The starting design is a nanobody directed at a DUF1579 domain-containing protein from Emticicia, and it sits along one of the target's helices.

Target sequence: MAQKHPGTFFLDIVERFFFNKIMENLDAKRTQLEKFVGKWTTVGQILPTSNKAGADIRGHESYEWLEGEYFLLHNSEIEMGDHHQRTLEVFSFEAQENHFMTQFYDNTGNSGQFQVTLMDDLWIFRGETLLFKGGFSENDTVFAGVWEQLNQEKVWAPYMHIKLVKEV

Starting nanobody: EVQLVESGGGLVQPGGSLTLSCAASGFTSRILGTAWYRQAPGKKRELVAFIISDGTTGYMDSVKGRFTISRDNAKNSVYLQMNSLRAEDTAVYYCAAVVRPNLYISWGQGTLVTVSS

Here is the predicted structure of the unmutated complex.
């Protein structure tokens, strides 16, 4: 049996508090993700290793709400050296407190998920073998951080620096 | 859709305890908050306790200190621990979930709690 949210005229105090807290929780999550909304120019670097030279990264990102503001849509188009990568990523609100989930798909056939947490302005994206840590600066016009990868020795090592600059 | 199944109701003596369970299935990632309601014969349905996705809980005044709502996300389940039960707690207890996008309420079938000597 399903029924639409009742109006506030006929709710007791504790029931009004229930629905108000739900709305406050949704608004807080939307406010956190709103900082991403817009178009961004991407610059960055793949770090050199003993076996490989590094590479420059250049591209664009866009973030926009799907109608209803429950899902944030992220489109990425970047060049990493000679490699062209297109990624579609969707942020969602899960039943978990204080974090989001993403699902991504790219043009090489890879897909996966990140658990995304925000700790004291630090944004952390956690996957199985990839970890991002970064944050906003310059009045939320710059988002920058470092990707780490789990290497063959099972050690997390930085491999890529990324900086997004909001387009005017 | 979200489906909810309650269990744990039964006959108990005054002062006794029961644990109600609410197992969710279907599109459970859409649940924004879960509540227990109850309805006694001839009375209006009333919210007893709630828990929302950030862990915030709330209770009606008459059950504070006696009832505890909790959640196990791994099992997609919400529980109502009812202690120090009284005759006036006799009711059908319903699990209800507020579900996105339209914030509609999905209801379980109900489980009867009878507190009687």
């Amino acid at each position: 049996m399903a029924q639409k949210h009742p109006g506030t005229f006929f709710l007791d105090i504790v029931e009004r508090f229930f629905f108000n807290k739900i709305m406050e929780n949704l608004d807080a999550k939307r406010t956190q993700l709103e900082k991403f909304v817009g178009k961004w120019t991407t610059v960055g670097q793949i770090l050199p290793t003993s076996n490989k030279a590094g590479a420059d990264i250049r591209g664009h990102e866009s973030y926009e709400w799907l109608e209803g503001e429950y899902f944030l849509l992220h489109n990425s188009e970047i060049e990493m050296g000679d490699h062209h990568q297109r990624t579609l990523e969707v942020f969602s609100f899960e039943a978990q407190e204080n974090h989001f989930m993403t699902q991504f798909y790219d043009n090489t056939g890879n897909s996966g998920q990140f658990q995304v947490t925000l700790m004291d302005d630090l944004w952390i994206f956690r996957g199985e073998t990839l970890l991002f840590k970064g944050g906003f600066s310059e009045n939320d016009t710059v988002f920058a951080g470092v990707w780490e990868q789990l290497n063959q020795e099972k050690v997390w090592a930085p491999y890529m620096h990324i900086k997004l600059v909001k387009e005017v | 859709e979200v489906q909810l199944v309650e269990s744990g109701g039964g006959l108990v003596q005054p002062g006794g305890s029961l644990t109600l369970s609410c197992a969710a299935s279907g599109f459970t990632s859409r649940i924004l908050g879960t509540a227990w309601y109850r309805q006694a014969p001839g009375k209006k349905r009333e919210l007893v306790a709630f828990i929302i996705s950030d862990g915030t809980t709330g209770y009606m005044d008459s059950v504070k200190g006696r009832f505890t709502i909790s959640r196990d996300n791994a099992k997609n389940s919400v529980y109502l621990q009812m202690n120090s039960l009284r005759a006036e707690d006799t009711a059908v207890y319903y699990c209800a979930a507020v579900v996105r996008p339209n914030l509609y309420i999905s209801w379980g079938q109900g489980t009867l709690v009878t507190v009687s000597s």

All structures and binding outcomes described here are computed predictions, not laboratory measurements. Residues are numbered sequentially along each chain, without an antibody numbering scheme.

The target helix offers a hydrophobic face made of V14, F17, F18, F19, I22 and L26. The binder surrounds F18 with A35, L47, F50, I52 and V98, while its framework residue Y37 hydrogen bonds to target E15. In CDR3, binder I105 covers target F19, and binder R100 and P101 rest on target Y70. Binder L32, in CDR1, lies farther along the helix. This design is the current lead until a variant improves on it.

The first step changes the binder from G to T at position 33 and V to I at position 98. G33 grazes target F18 and I22, while V98 rests against both and against F19. The variant is a much poorer predicted binder, and it cannot be placed reliably on the target. Both changes add bulk beside the helix, so crowding is a plausible cause.

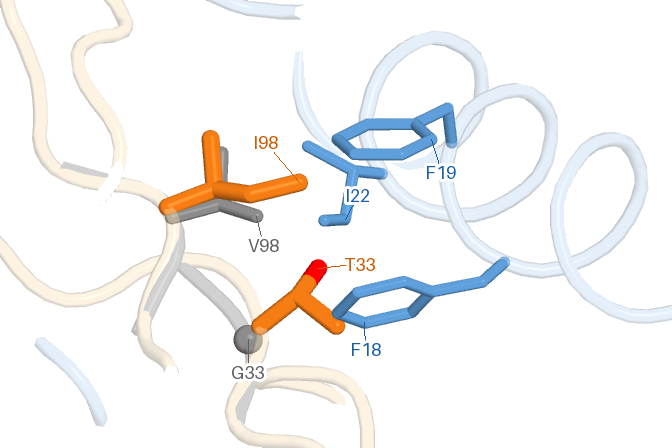
Binder changes V to I at 98 and G to T at 33, overlaid on the earlier pose, with old side chains gray, new ones orange and target F18, F19 and I22 blue. The close-ups each come from a single predicted structure, whose polar contacts are dashed; the text counts only contacts that most of the models share.

The next step pairs T to V at position 34, where the threonine only brushes target F18, with V to L at position 98, facing target F18, F19 and I22. Again the result is a far poorer predicted binder, with no dependable pose. Leucine may fit the site badly despite being hydrophobic, or the loss of the threonine hydroxyl may disturb CDR1.

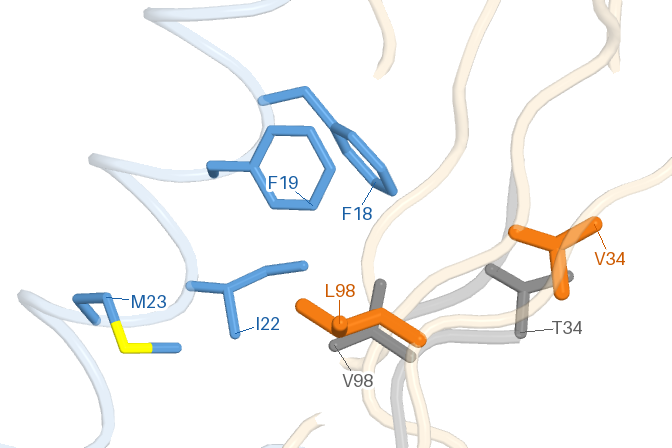
Binder changes V to L at 98 and T to V at 34, beside target F18, F19, I22 and M23.

A to Y at position 35 then accompanies L to Y at position 103. A35 lies against target F18, and L103, in CDR3, skims target H5, M23, L26 and Y70. This makes a much poorer predicted binder. Its placement is uncertain, perhaps because a tyrosine at 35 needs the space that target F18 occupies.

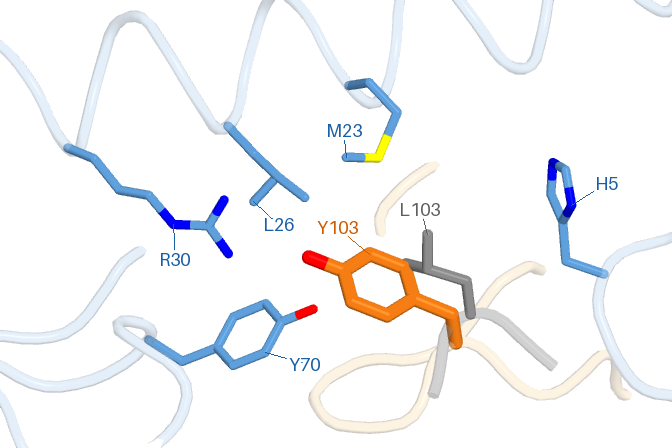
Binder change L to Y at 103, overlaid on the earlier pose, with target H5, M23, L26 and Y70.

Three changes follow together: L to W at position 32, S to T at position 53 and T to S at position 56. L32 touches target I22 and L26. In CDR2, S53 hydrogen bonds to target N25 and touches A95, while T56 just reaches target K21. The variant is a better predicted binder and becomes the current lead, with all three changes kept.

W32 retains the leucine's contacts and adds target N25, K29, F93 and A95. S56 settles against target K21, although T53 loses the hydrogen bond and binder R100 and P101 let go of target Y70. The broad indole ring, spanning the helix and the neighbouring strand and loop, is a likely contributor, but this step does not isolate it.

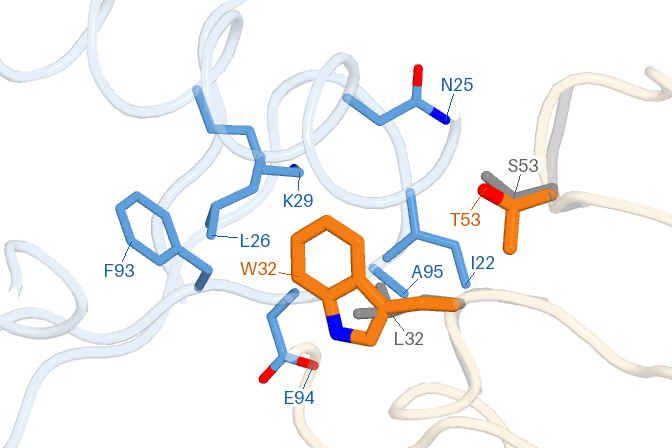
Binder changes L to W at 32 and S to T at 53, with the old binder overlaid on the new pose, among target I22, N25, L26, K29, F93 and A95.

On this lead come S to F at position 29, G to A at position 33 and I to F at position 105. S29 lightly touches target E94 and A95, G33 grazes target F18 and I22, and I105 covers target F19. A far poorer predicted binder results, with no reliable fit. All three residues grow, and any of them might obstruct a close approach.

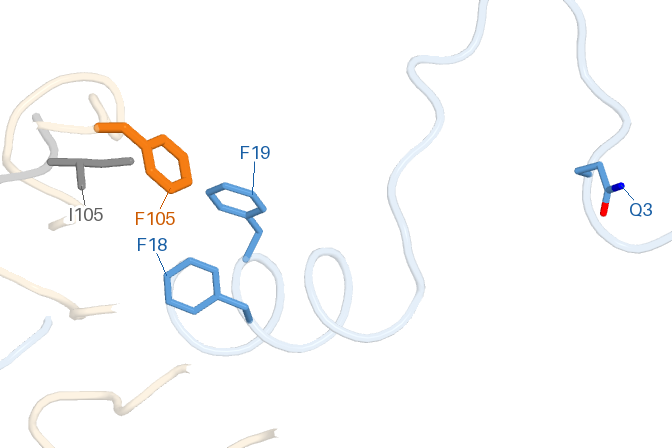
Binder change I to F at 105, near target Q3, F18 and F19.

The next step makes T to I at position 28, which has no lasting target contact, and W to N at position 32, where the ring spans the target patch from I22 to A95. The variant is a much poorer predicted binder. The nanobody shifts, N32 keeps only target I22, and I28 scarcely reaches target A95. A small polar amide probably cannot replace the surface that tryptophan buries.

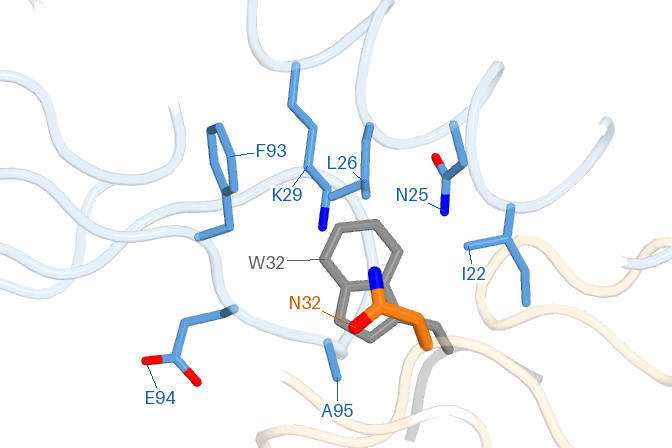
Binder change W to N at 32, with target I22, N25, L26, K29, F93 and A95.

Y to M at position 59 is combined with V to F at position 98. Y59, in CDR2, has only a glancing contact with target V14, whereas V98 nestles among target F18, F19 and I22. The pair gives a far poorer predicted binder. No trustworthy pose emerges, so the contacts cannot say which change is responsible.

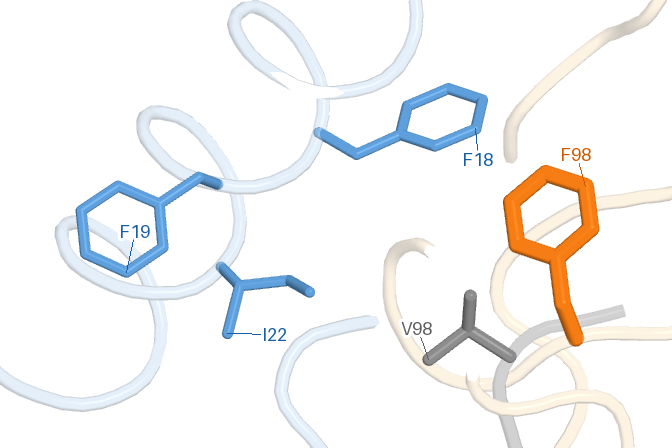
Binder change V to F at 98, facing target F18, F19 and I22.

Next are W to R at position 32 and L to Q at position 103. W32 holds its broad patch, while L103 now just brushes target Q3. This too is a much poorer predicted binder. In a shifted pose, R32 touches only target I22 and L26, Q103 has no stable partner, and binder L47 leaves target V14. New hydrogen bonds from binder T53 to target N25 and binder N73 to the backbone of target Q96 evidently do not compensate. Arginine is long, but its charge may be unwelcome near target K29.

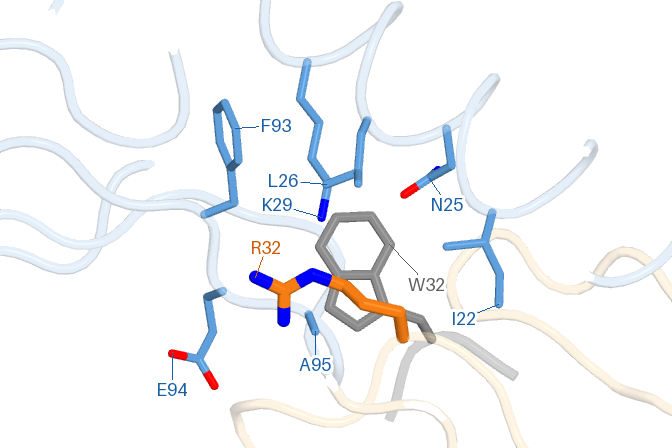
Binder change W to R at 32, with target I22, N25, L26, K29, F93 and A95.

Another step brings F to W at position 50, D to T at position 54 and N to V at position 102. F50 lies against target V14, F17 and F18, D54 forms a salt bridge with target K21, and N102 hydrogen bonds to target Y70. The outcome is a far poorer predicted binder whose position is unresolved. Removing two polar partners and enlarging a central ring could each be costly.

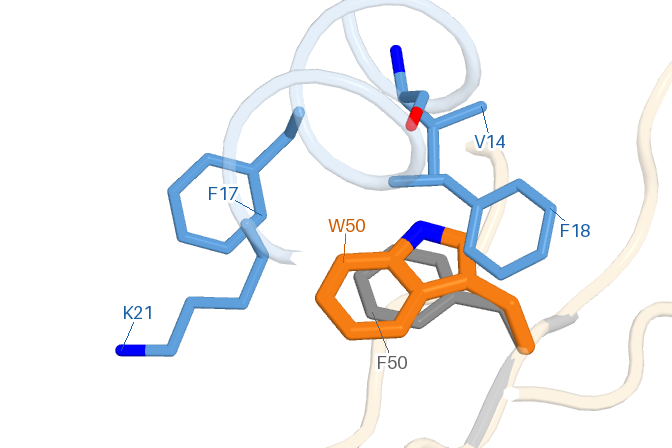
Binder change F to W at 50, overlaid on the earlier pose, with target V14, F17, F18 and K21.

The binder then receives R to K at position 30, G to D at position 33 and G to Y at position 58. The old residues make only faint contacts: R30 with target A95, G33 with target F18 and I22, and G58 with target V14. It becomes a much poorer predicted binder and finds no convincing pose. Aspartate would put a charge beside hydrophobic side chains, and either glycine may matter for the room it leaves.

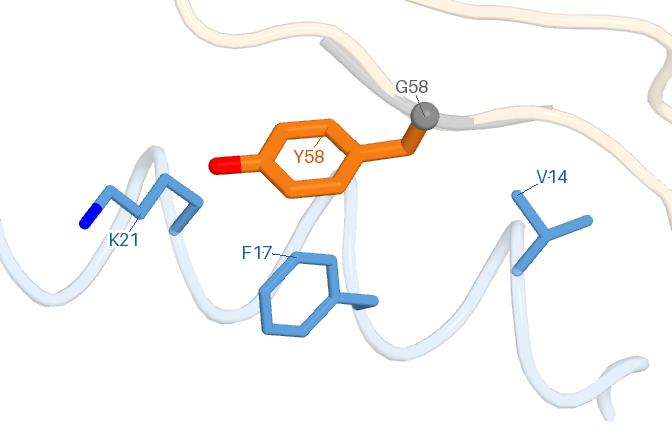
Binder change G to Y at 58, overlaid on the earlier pose, with target V14, F17 and K21.

The following step makes I to V at position 52 and R to G at position 100. I52 touches target F18, K21 and I22, while R100 has no persistent contact in the current lead. This variant is a better predicted binder, and both changes carry forward. V52 keeps the same partners, G100 stays free of the target, binder L103 gains target I22, and binder P101 loses target L26. Valine may fit more comfortably, or glycine may let CDR3 relax, but the contacts do not decide between these explanations.

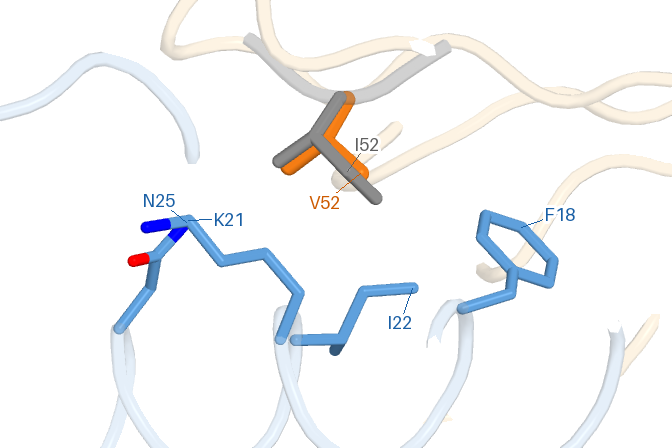
Binder change I to V at 52, beside target F18, K21, I22 and N25.

S to F at position 29 now joins T to N at position 53 and L to R at position 103. S29 skims target E94 and A95, T53 in this lead hydrogen bonds to the backbone of target A95, and L103 leans on target I22. Together they give a far poorer predicted binder. F29 reaches target E94 and N53 bonds to target N25 instead, but R103 finds no steady partner and binder I105 leaves target F19. The loss of hydrophobic cover on the helix may outweigh the gains at the rim.

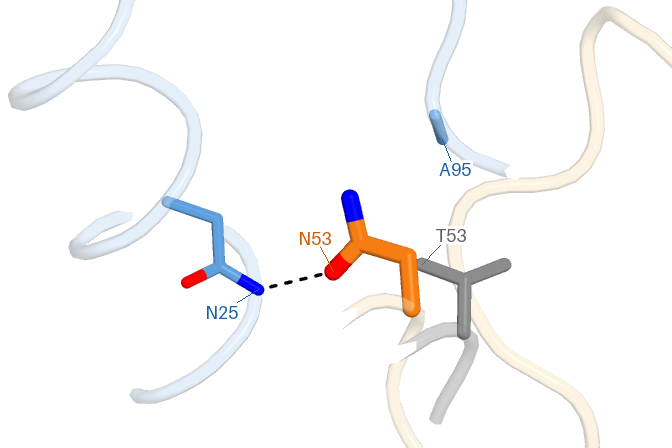
Binder change T to N at 53, with target N25 and A95.

Next come T to F at position 34, V to M at position 52 and I to T at position 105. T34 brushes target F18, V52 meets target F18, K21 and I22, and I105 covers target F19. The variant is a much poorer predicted binder, without a well-defined pose. The larger residues may crowd their surroundings, while threonine offers F19 less hydrophobic surface.

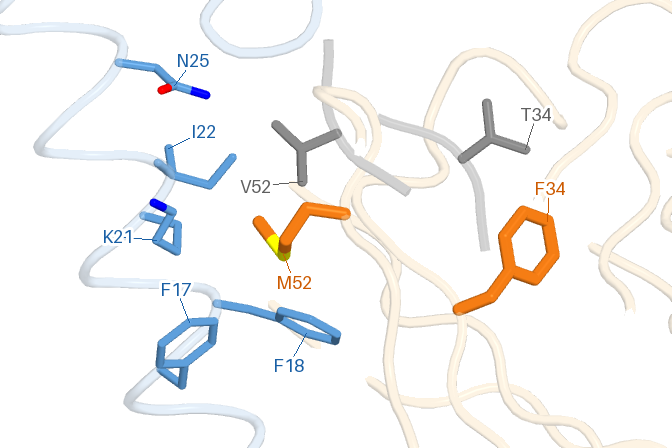
Binder changes V to M at 52 and T to F at 34, near target F17, F18, K21, I22 and N25.

I to M at position 31 is paired with V to Y at position 98. I31, in CDR1, only grazes target A95, and V98 faces target F18, F19 and I22. This is a poorer predicted binder, though by less than the earlier losses. Both new residues keep the old partners and binder P101 gains target Y70 and F93, but binder I105 loses target F19. A ring can therefore be accommodated at 98, possibly at the expense of I105.

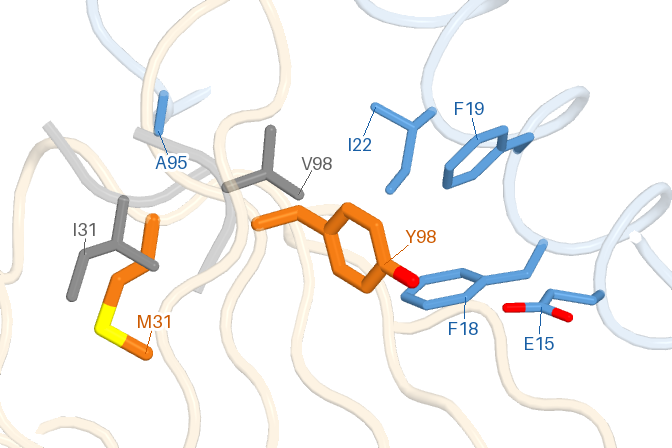
Binder changes V to Y at 98 and I to M at 31, with target E15, F18, F19, I22 and A95.

The next step combines F to N at position 50, V to S at position 52 and V to I at position 98. All three old residues touch target F18, and between them they cover the helix from V14 to I22. The result is a far poorer predicted binder that cannot be positioned with confidence. Small polar groups at 50 and 52 probably dismantle much of the hydrophobic cradle around F18.

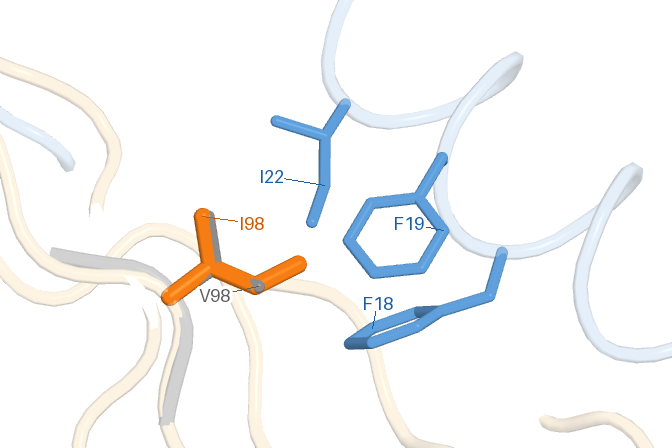
Binder change V to I at 98, overlaid on the earlier pose, with target F18, F19 and I22.

T to M at position 34 comes with N to P at position 102. T34 lightly touches target F18, and N102 by now only skims target Y70. The variant is a better predicted binder and takes over as the current lead. M34 still just brushes F18, and P102 has no lasting contact. Elsewhere, binder S29 forms a backbone-to-backbone hydrogen bond with target A95 and binder P101 gains target Y70, while binder L103 leaves target I22. The benefit may be indirect, with methionine filling the nanobody's core beneath CDR1 or proline stiffening CDR3.

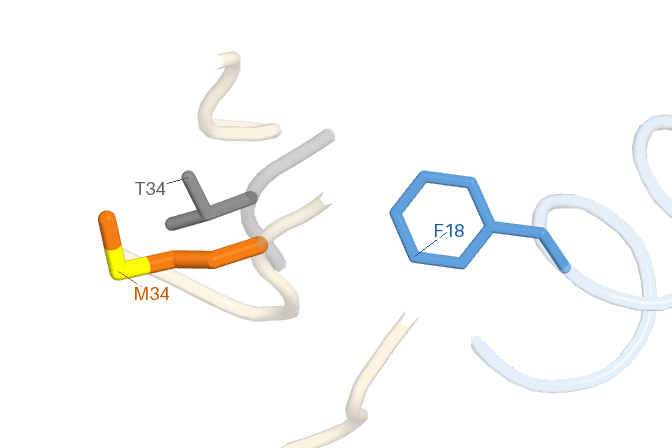
Binder change T to M at 34, near target F18.

Two reversions, W to L at position 32 and V to I at position 52, then accompany Y to I at position 104. W32 spans its usual patch, V52 touches target F18 and I22, and Y104, in CDR3, grazes target K4. A much poorer predicted binder emerges. L32 reaches only target I22 and A95, I52 adds target K21, and I104 has no steady partner. The shrunken contact at 32 again suggests that the large ring matters, although the other changes may contribute.

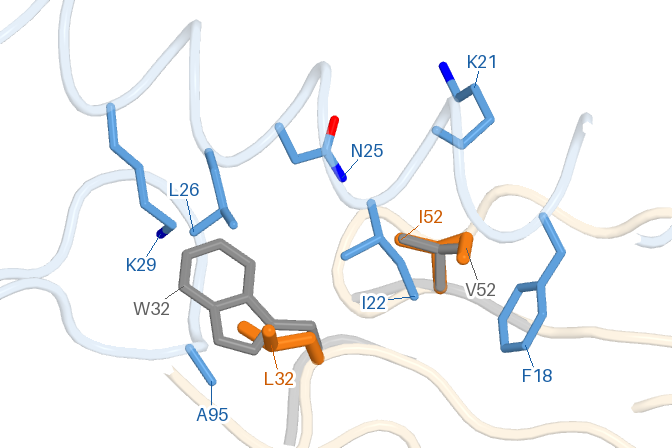
Binder changes W to L at 32 and V to I at 52, with target F18, K21, I22, N25, L26, K29 and A95.

S to F at position 29 is tried with F to T at position 50. S29 makes the backbone hydrogen bond to target A95, and F50 covers target V14, F17 and F18. The variant is a far poorer predicted binder, with no settled placement. Threonine is probably too small to replace the ring, though phenylalanine at 29 also appears in two earlier losses.

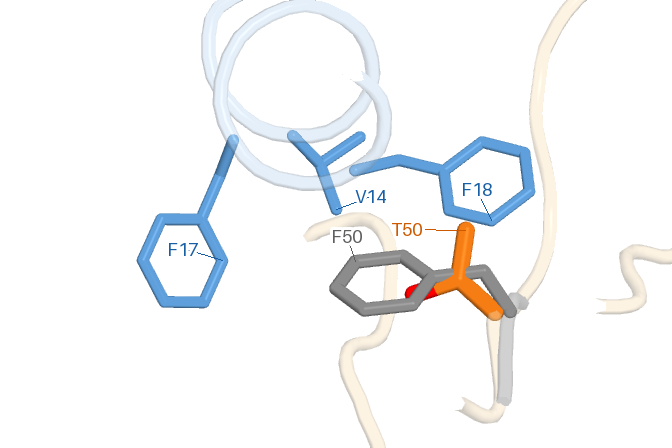
Binder change F to T at 50, overlaid on the earlier pose, with target V14, F17 and F18.

The best design overall carries W32, M34, V52, T53, S56, G100 and P102. It is a far better predicted binder than the starting nanobody, and its interface is modelled with confidence.

Final sequence: EVQLVESGGGLVQPGGSLTLSCAASGFTSRIWGMAWYRQAPGKKRELVAFIVTDGSTGYMDSVKGRFTISRDNAKNSVYLQMNSLRAEDTAVYYCAAVVGPPLYISWGQGTLVTVSS

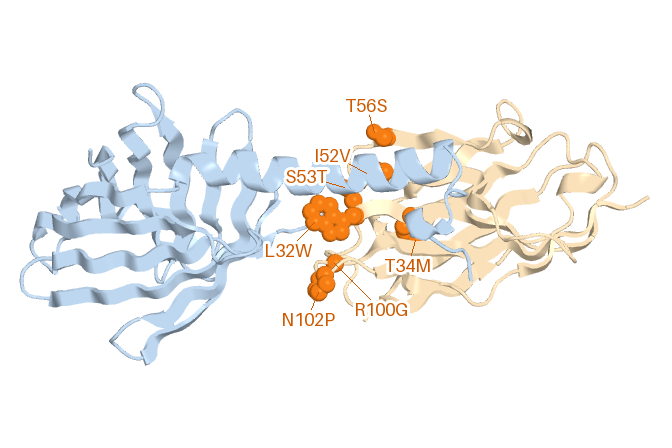
The whole final complex, with the target pale blue, the binder pale orange and side chains that differ from the start as orange spheres.

For this target, the predictions favor a close hydrophobic fit around the helix. Binder A35, L47, F50, V52 and V98 enclose target F18, with a phenyl ring at 50 and compact aliphatic side chains around it, while binder I105 and L103 cover target F19 and L26. At position 32 they favor tryptophan, which reaches from the helix to target F93 and A95 more fully than leucine, asparagine or arginine.

Polar contacts border this core. Binder Y37 bonds to target E15, binder D54 pairs with target K21 and N25 despite the like charge of nearby target E97, and binder S29 and T53 bond to the backbone of target A95. Methionine at 34, glycine at 100 and proline at 102 appear to play supporting roles at most.

The predictions disfavor variants that enlarge binder G33 or A35, replace F50 or V98, or put polar side chains at 32, 52, 103 or 105. Because every step makes several changes at once, these preferences are inferences, firmest where the pattern repeats, as it does for W32, G33, F50 and V98.